Engineer: Which surface of the target, a ribonuclease P protein component from a Flavobacteriaceae bacterium, does this minibinder cover?
The target is: MIIFMSVRKRIQIKKLKGKSTIDLLFEKGKVIRSKRLLLLSIKKPNKSIYHSGVSVPKKLFKKAVDRNRIKRQMRVAIAKLDESRLFEGYGMLTYRSNEKPSVKVLKEEIDTMFVSLKKD
The starting binder is: QEEEEEEEEDSEELRRELERLLRRFRRRYGPEEAAIIIEMAREFGMSLSSFISFVRALLNAPPGDDIVVAQ

Backbone model:
């Protein structure tokens, strides 16, 4: 049995910050949509960091407690991704469903989106 | 003063382009989806040019825009 040797680039997750970076993400980012999510991304090799941002529209959830809960669920789902899914760069993930999610459903959907992004 | 006038003219041109794009988006995805992306623009303080680029990217999505959603 041949064991594949993997060369792993450890990618840390840090918070997406900076108005100009977020604006650039909307201006030039690649858009991926799923049933419940929208991902904007820019791949940029730099220090093995994925800069992660999450958003939940007030239009869909008027109560701040609900929006904050979903944001936390999204962050946990991203933190649970296999390291091979992450890339160096920036990502903004927006929830776009009227239904309150579970972490399990979010992780499955986010995983599929990130697999799709890596194939491109 | 001259910078403000140029910005006003540029902003008007950008607003007209945005209106055209939002009509196409609303027609394709419905008014509910349009309201969500407009809210995002306000929440994140998108410039007019960035919002235009964002809407164009959404409209230029690959064939089968809902493929990921179905799974």
């Amino acid at each position: 049995m041949i064991i594949f040797m993997s060369v792993r680039k450890r990618i840390q997750i840090k918070k997406l910050k900076g108005k100009s970076t977020i604006d650039l993400l909307f201006e030039k980012g690649k858009v991926i949509r799923s049933k419940r999510l929208l991902l904007l991304s820019i791949k940029k090799p730099n220090k093995s960091i994925y800069h992660s941002g999450v958003s939940v529209p007030k239009k869909l959830f008027k109560k701040a407690v609900d929006r904050n809960r979903i944001k936390r669920q999204m962050r946990v789902a991203i933190a649970k991704l296999d390291e091979s899914r992450l890339f160096e760069g920036y990502g903004m993930l927006t929830y776009r469903s009227n239904e309150k999610p579970s972490v399990k459903v979010l992780k499955e959907e986010i995983d599929t989106m990130f697999v799709s992004l890596k194939k491109d | 003063q001259e910078e403000e006038e140029e910005e006003e003219e540029d902003s008007e041109e950008l607003r007209r382009e945005l209106e055209r794009l939002l009509r196409r988006f609303r027609r394709r995805y419905g008014p509910e989806e349009a309201a969500i992306i407009i809210e995002m623009a306000r929440e994140f303080g998108m410039s007019l040019s960035s919002f235009i680029s964002f809407v164009r990217a959404l409209l230029n999505a690959p064939p089968g825009d809902d493929i990921v959603v179905a799974q």

Analyst: It covers a hydrophobic patch where the target's helical I22 and F26 meet strand residues L38, L40 and M92. Around it lie the target's acidic D23 and E27, basic R33 and R96, and the loop from P57 to L60. All structures and outcomes here are computed, and none is measured in an assay.

Engineer: What do E32W and F54Y do to the binder?

Analyst: The mutant is predicted to bind far more weakly, with no reliable placement. E32 has no lasting contact, while F54, in helix 3, rests on the target's F26, L38 and L40. A hydroxyl may suit that oily site poorly, though the tryptophan could also be responsible.

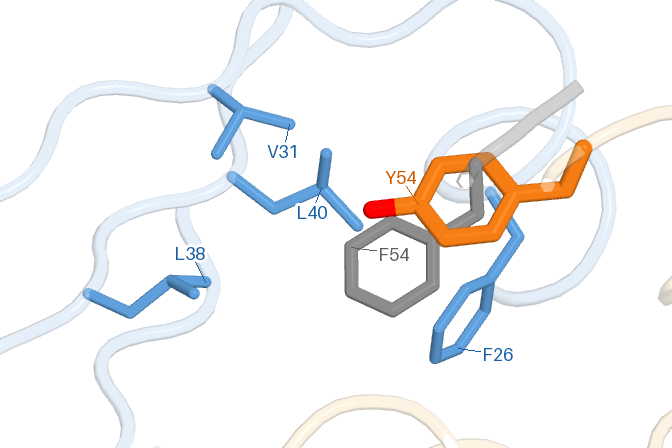
F54Y beside the target's F26, V31, L38 and L40, with the old side chain gray, the new orange and target residues blue. Throughout, dashed lines are the polar contacts of just the one model drawn; the text goes by what most predictions agree on, which may be fewer bonds.

Engineer: And E33N, E39D and F54E?

Analyst: Predicted binding is much worse, and the pose is uncertain. The binder's original E33 forms a salt bridge with the target's R96, and E39 hydrogen-bonds to the backbone of K58 and K59. Both get shorter, while F54E brings charge to the hydrophobic patch; any could be costly.

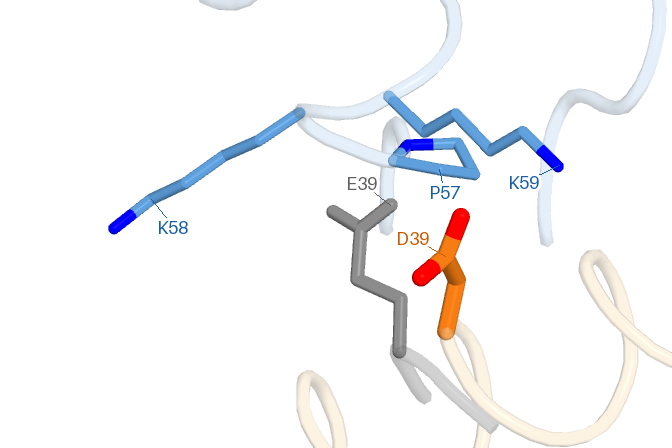
E39D with the target's P57, K58 and K59.

Engineer: How about Y29M, S50A and V68G?

Analyst: These are predicted to be very harmful, leaving no dependable pose. In the starting binder, Y29 and V68 touch the target's R33, and Y29 and S50 hydrogen-bond to R33 and D23 respectively. Their shares of the loss cannot be separated.

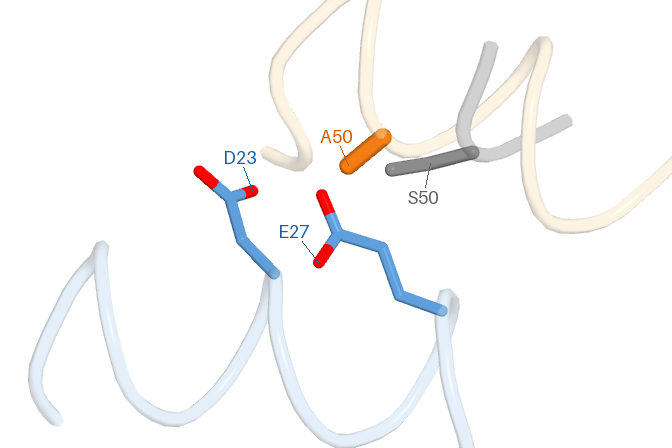
S50A with the target's D23 and E27.

Engineer: What about I36G alone?

Analyst: It is predicted to bind far more weakly, without settling into a clear position. I36 lies against the target's P57 and L60. Glycine removes that hydrophobic contact and may also loosen helix 2.

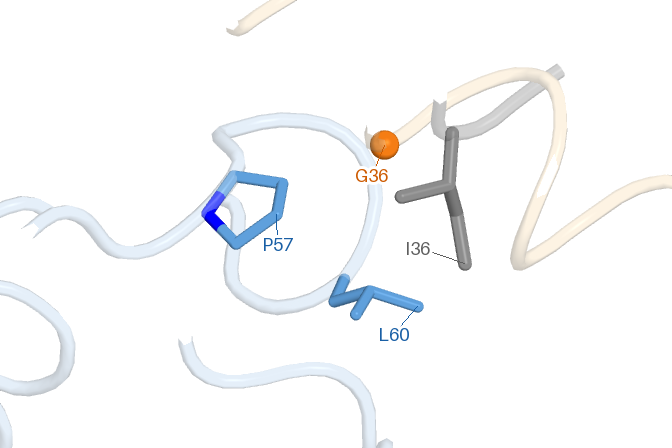
I36G with the target's P57 and L60.

Engineer: And A70N, in the binder's tail?

Analyst: Predicted binding is essentially unchanged. The alanine has no regular partner, and asparagine only grazes the target's K30, S116 and D120. The starting design remains the running best.

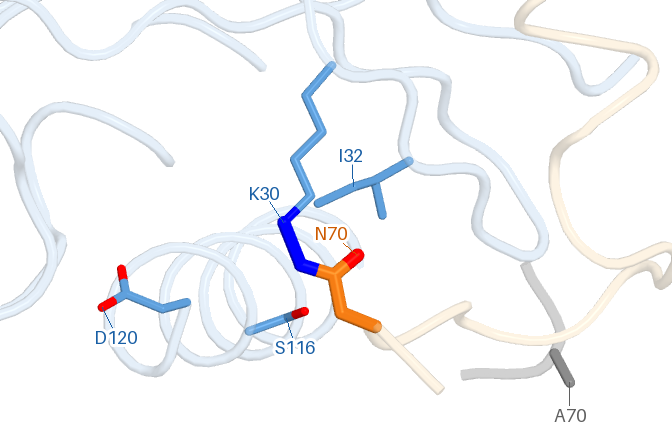
A70N near the target's K30, I32, S116 and D120.

Engineer: What does E39Q do?

Analyst: It is predicted to bind worse. Glutamine still lies along the target's P57 to K59 but loses the backbone hydrogen bonds, and the binder's I36 trades P57 for R96. A carboxylate probably accepts bonds from this lysine-rich loop better than an amide does.

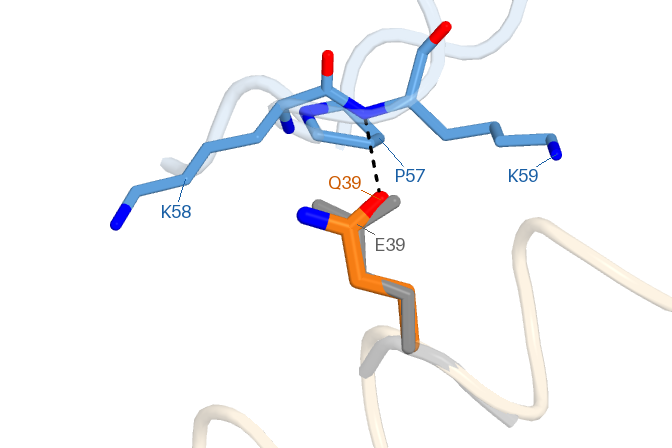
E39Q with the target's P57, K58 and K59.

Engineer: And F25Y, in helix 1?

Analyst: This mutant is predicted to bind more tightly and becomes the running best. Phenylalanine has no lasting contact, whereas tyrosine's hydroxyl allows a hydrogen bond to the target's R33. The binder's Y29 loses its own bond there, so the exchange only partly explains the gain.

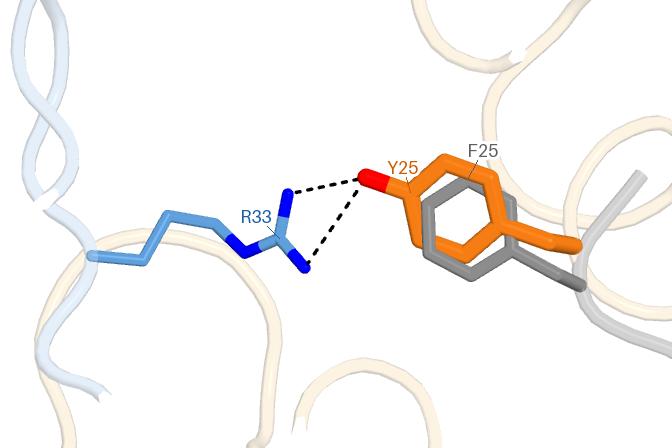
F25Y with the target's R33.

Engineer: With Y25 in place, what about D65Q, I67Y and V69S?

Analyst: The combination is predicted to be harmful. I67 only brushes the target, while Y67 lies on R33, S34 and K35; positions 65 and 69 make little contact either way. The binder shifts, and its F54 and L58 leave the target's L38, which may outweigh the new contacts.

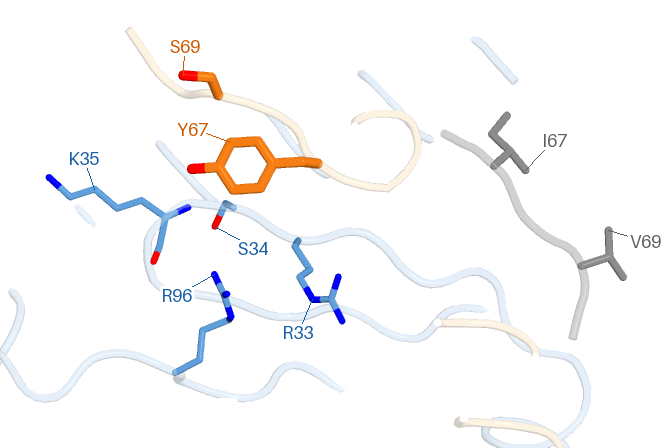
I67Y and V69S with the target's R33, S34, K35 and R96.

Engineer: How does A70N fare on this background?

Analyst: It is predicted to be harmless, with no gain. Neither side chain holds on to the target, which fits an exposed position.

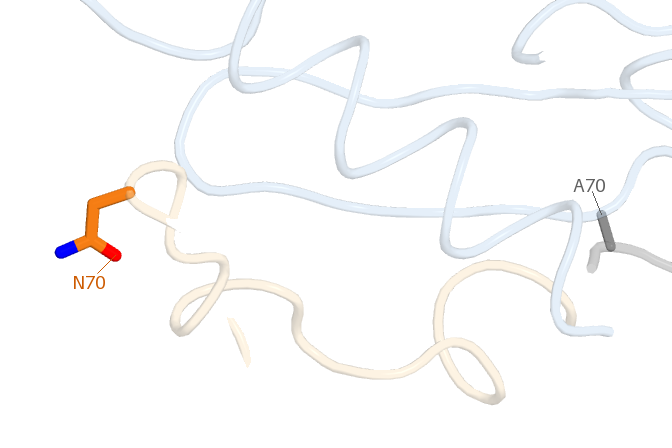
A70N, with no target residue close enough to draw.

Engineer: What about E33Q, S49R and I67V?

Analyst: Together they are predicted to be helpful, giving a new running best. Q33 replaces the salt bridge with hydrogen bonds to the side chain and backbone of the target's R96. The smaller V67 settles onto S34, T112 and M113, while position 49 stays out of contact. The binder's Y29 also takes the R33 bond back from Y25. Q33 and V67 are both plausible contributors.

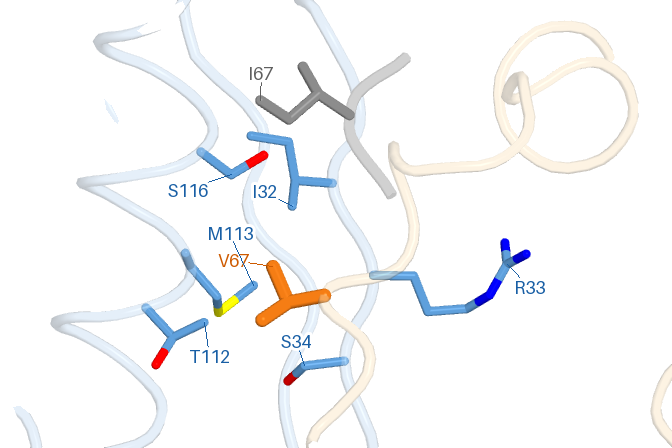
I67V with the target's I32, R33, S34, T112, M113 and S116.

Engineer: From there, S53N, F54M and D65I?

Analyst: Much weaker binding is predicted. Of the phenylalanine's partners, F26, V31, L38 and L40, methionine keeps only L40. N53 withdraws from the target's E27, I65 loses a backbone bond to R33, and the binder's S47 and S50 lose bonds to D23. A flexible chain may fill the patch less well than a ring.

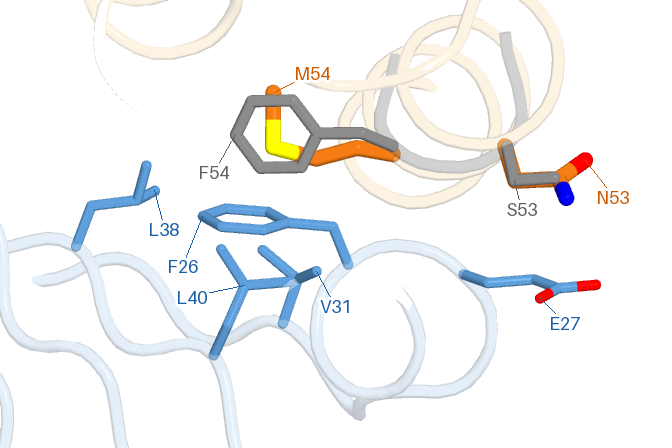
F54M and S53N with the target's F26, E27, V31, L38 and L40.

Engineer: And Y29D, A35G and S50A?

Analyst: The prediction stays about level, so the running best stands. D29 swaps tyrosine's packing and hydrogen bond for a salt bridge with the target's R33. G35 hardly reaches K59, and A50 gives up the D23 bonds but still touches E27. The salt bridge may offset those losses.

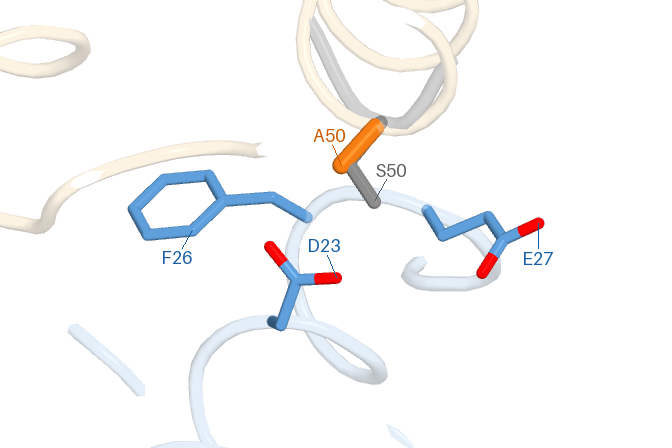
S50A with the target's D23, F26 and E27.

Engineer: What if S50A comes with S53A and V69A?

Analyst: These changes are predicted to be neutral. A50 and A53 both rest on the target's E27, and position 69 stays free. The serine hydroxyls seem dispensable here, even with the bonds from position 50 to D23 gone.

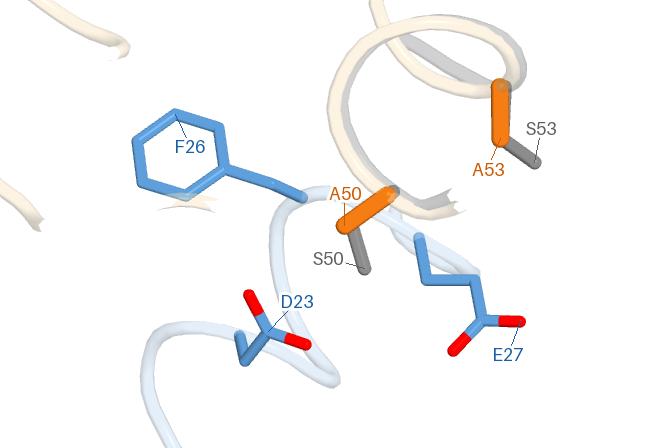
S50A and S53A with the target's D23, F26 and E27.

Engineer: How about E39A, F44H and D65A?

Analyst: That mutant is predicted to bind worse. A39 loses the bonds to the target's K58 and K59 backbone, echoing E39Q. H44 keeps F26 and M92 and hydrogen-bonds to S55, but lets go of I22, and may be too polar for the patch. A65 retains the backbone bond to R33, which needs no particular side chain.

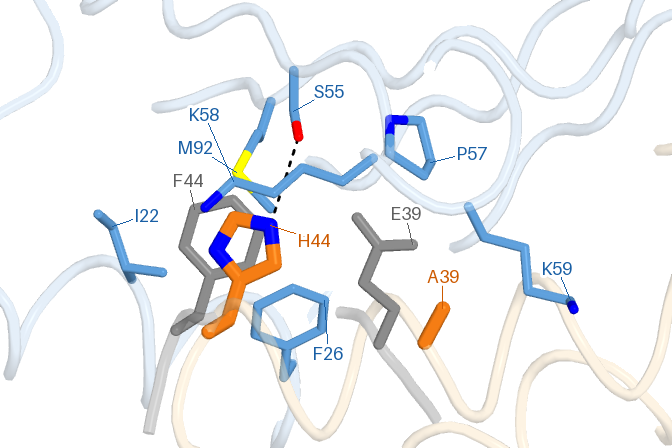
F44H and E39A with the target's I22, F26, S55, P57, K58, K59 and M92.

Engineer: And M46L with A61I?

Analyst: Tighter binding is predicted, making this the running best. Leucine sits on the target's F26 as methionine does. Isoleucine reaches V31 and R33, where alanine has no stable contact, and the binder's V67 picks up I32. The extra hydrophobic coverage is a likely reason, though neither change appears alone.

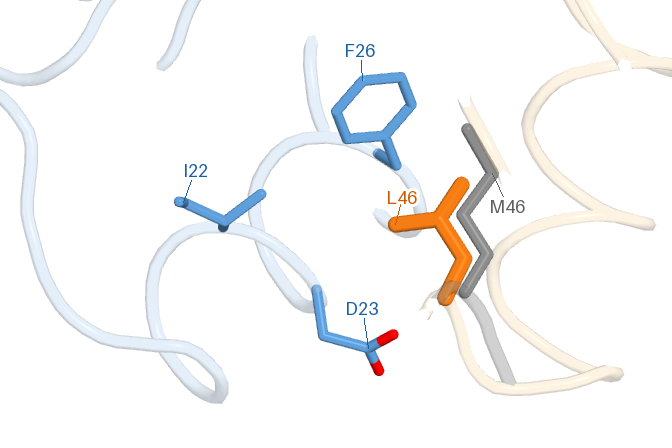
M46L with the target's I22, D23 and F26.

Engineer: What do E32Q, S53N and F54M do to that design?

Analyst: They are predicted to weaken binding. Q32 and N53 preserve the contacts with the target's L60 and E27, but M54 keeps only F26, losing L38 and L40. The binder's Y29 also leaves R33, and I61 leaves V31. Methionine again covers less of the patch, though N53 accompanies it both times.

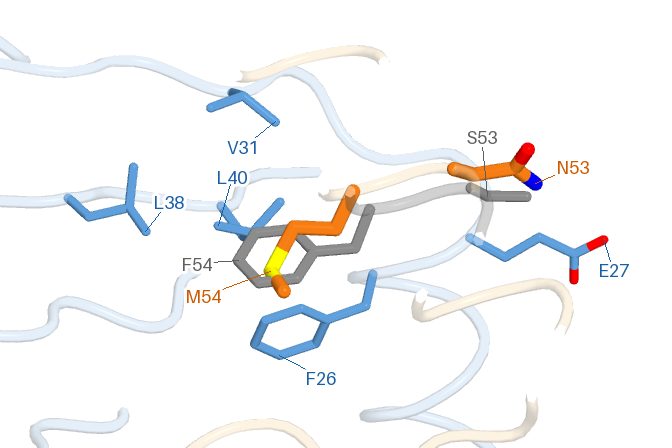
F54M and S53N with the target's F26, E27, V31, L38 and L40.

Engineer: And S50R with A57H?

Analyst: The pair is predicted to bind far worse. R50 forms salt bridges with the target's D23 and E27, but the binder's S47 loses its bonds to D23 and S53 leaves E27. H57 exchanges alanine's contact with V31 for a bond to the G29 backbone. Either larger side chain may crowd helix 3 against the target, despite the complementary charge.

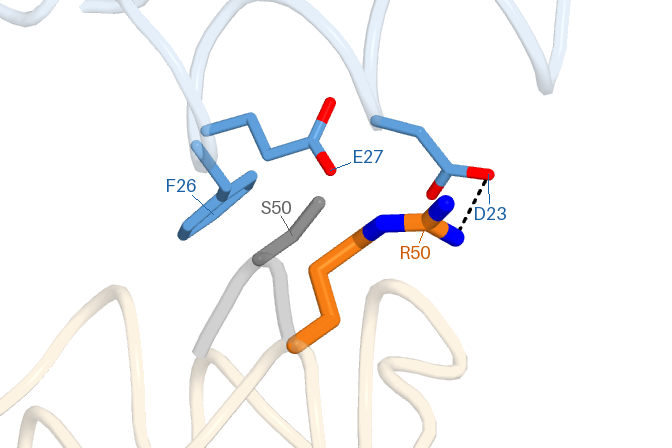
S50R with the target's D23, F26 and E27.

Engineer: Which design comes out best overall?

Analyst: The one carrying F25Y, E33Q, S49R, I67V, M46L and A61I. It is predicted to bind far better than the start, with a confidently modelled interface.
Its sequence is: QEEEEEEEEDSEELRRELERLLRRYRRRYGPEQAAIIIEMAREFGLSLRSFISFVRALLNIPPGDDVVVAQ

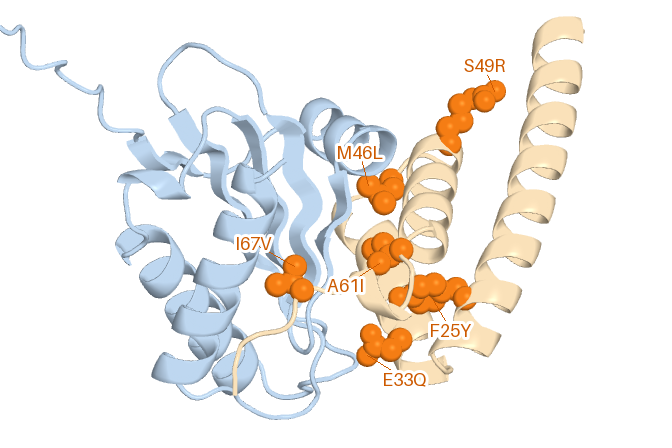
The final complex, with the target pale blue, the binder pale orange and side chains that differ from the start as orange spheres.

Engineer: So what does this target want from a binder?

Analyst: The predictions favor hydrophobic coverage of the target's F26 and its neighbours by the binder's M40, F44, L46, F54 and L58. Every mutant replacing F54 or F44 is predicted to bind worse, though always alongside other changes. Single changes give firmer support for I36 against the target's P57 and L60, E39 at the K58 and K59 backbone, and tyrosine over phenylalanine at 25.

Around the rim, the predictions favor hydrogen-bonding partners for the target's R33 and R96, such as Y29 and Q33, and branched hydrophobic residues at binder positions 61 and 67. Small residues suit 50, 53 and 57, while 70 tolerates asparagine. They argue against glycine at 36, losing the glutamate at 39, polar groups in the central patch, and added bulk along helix 3, even when it brings new salt bridges.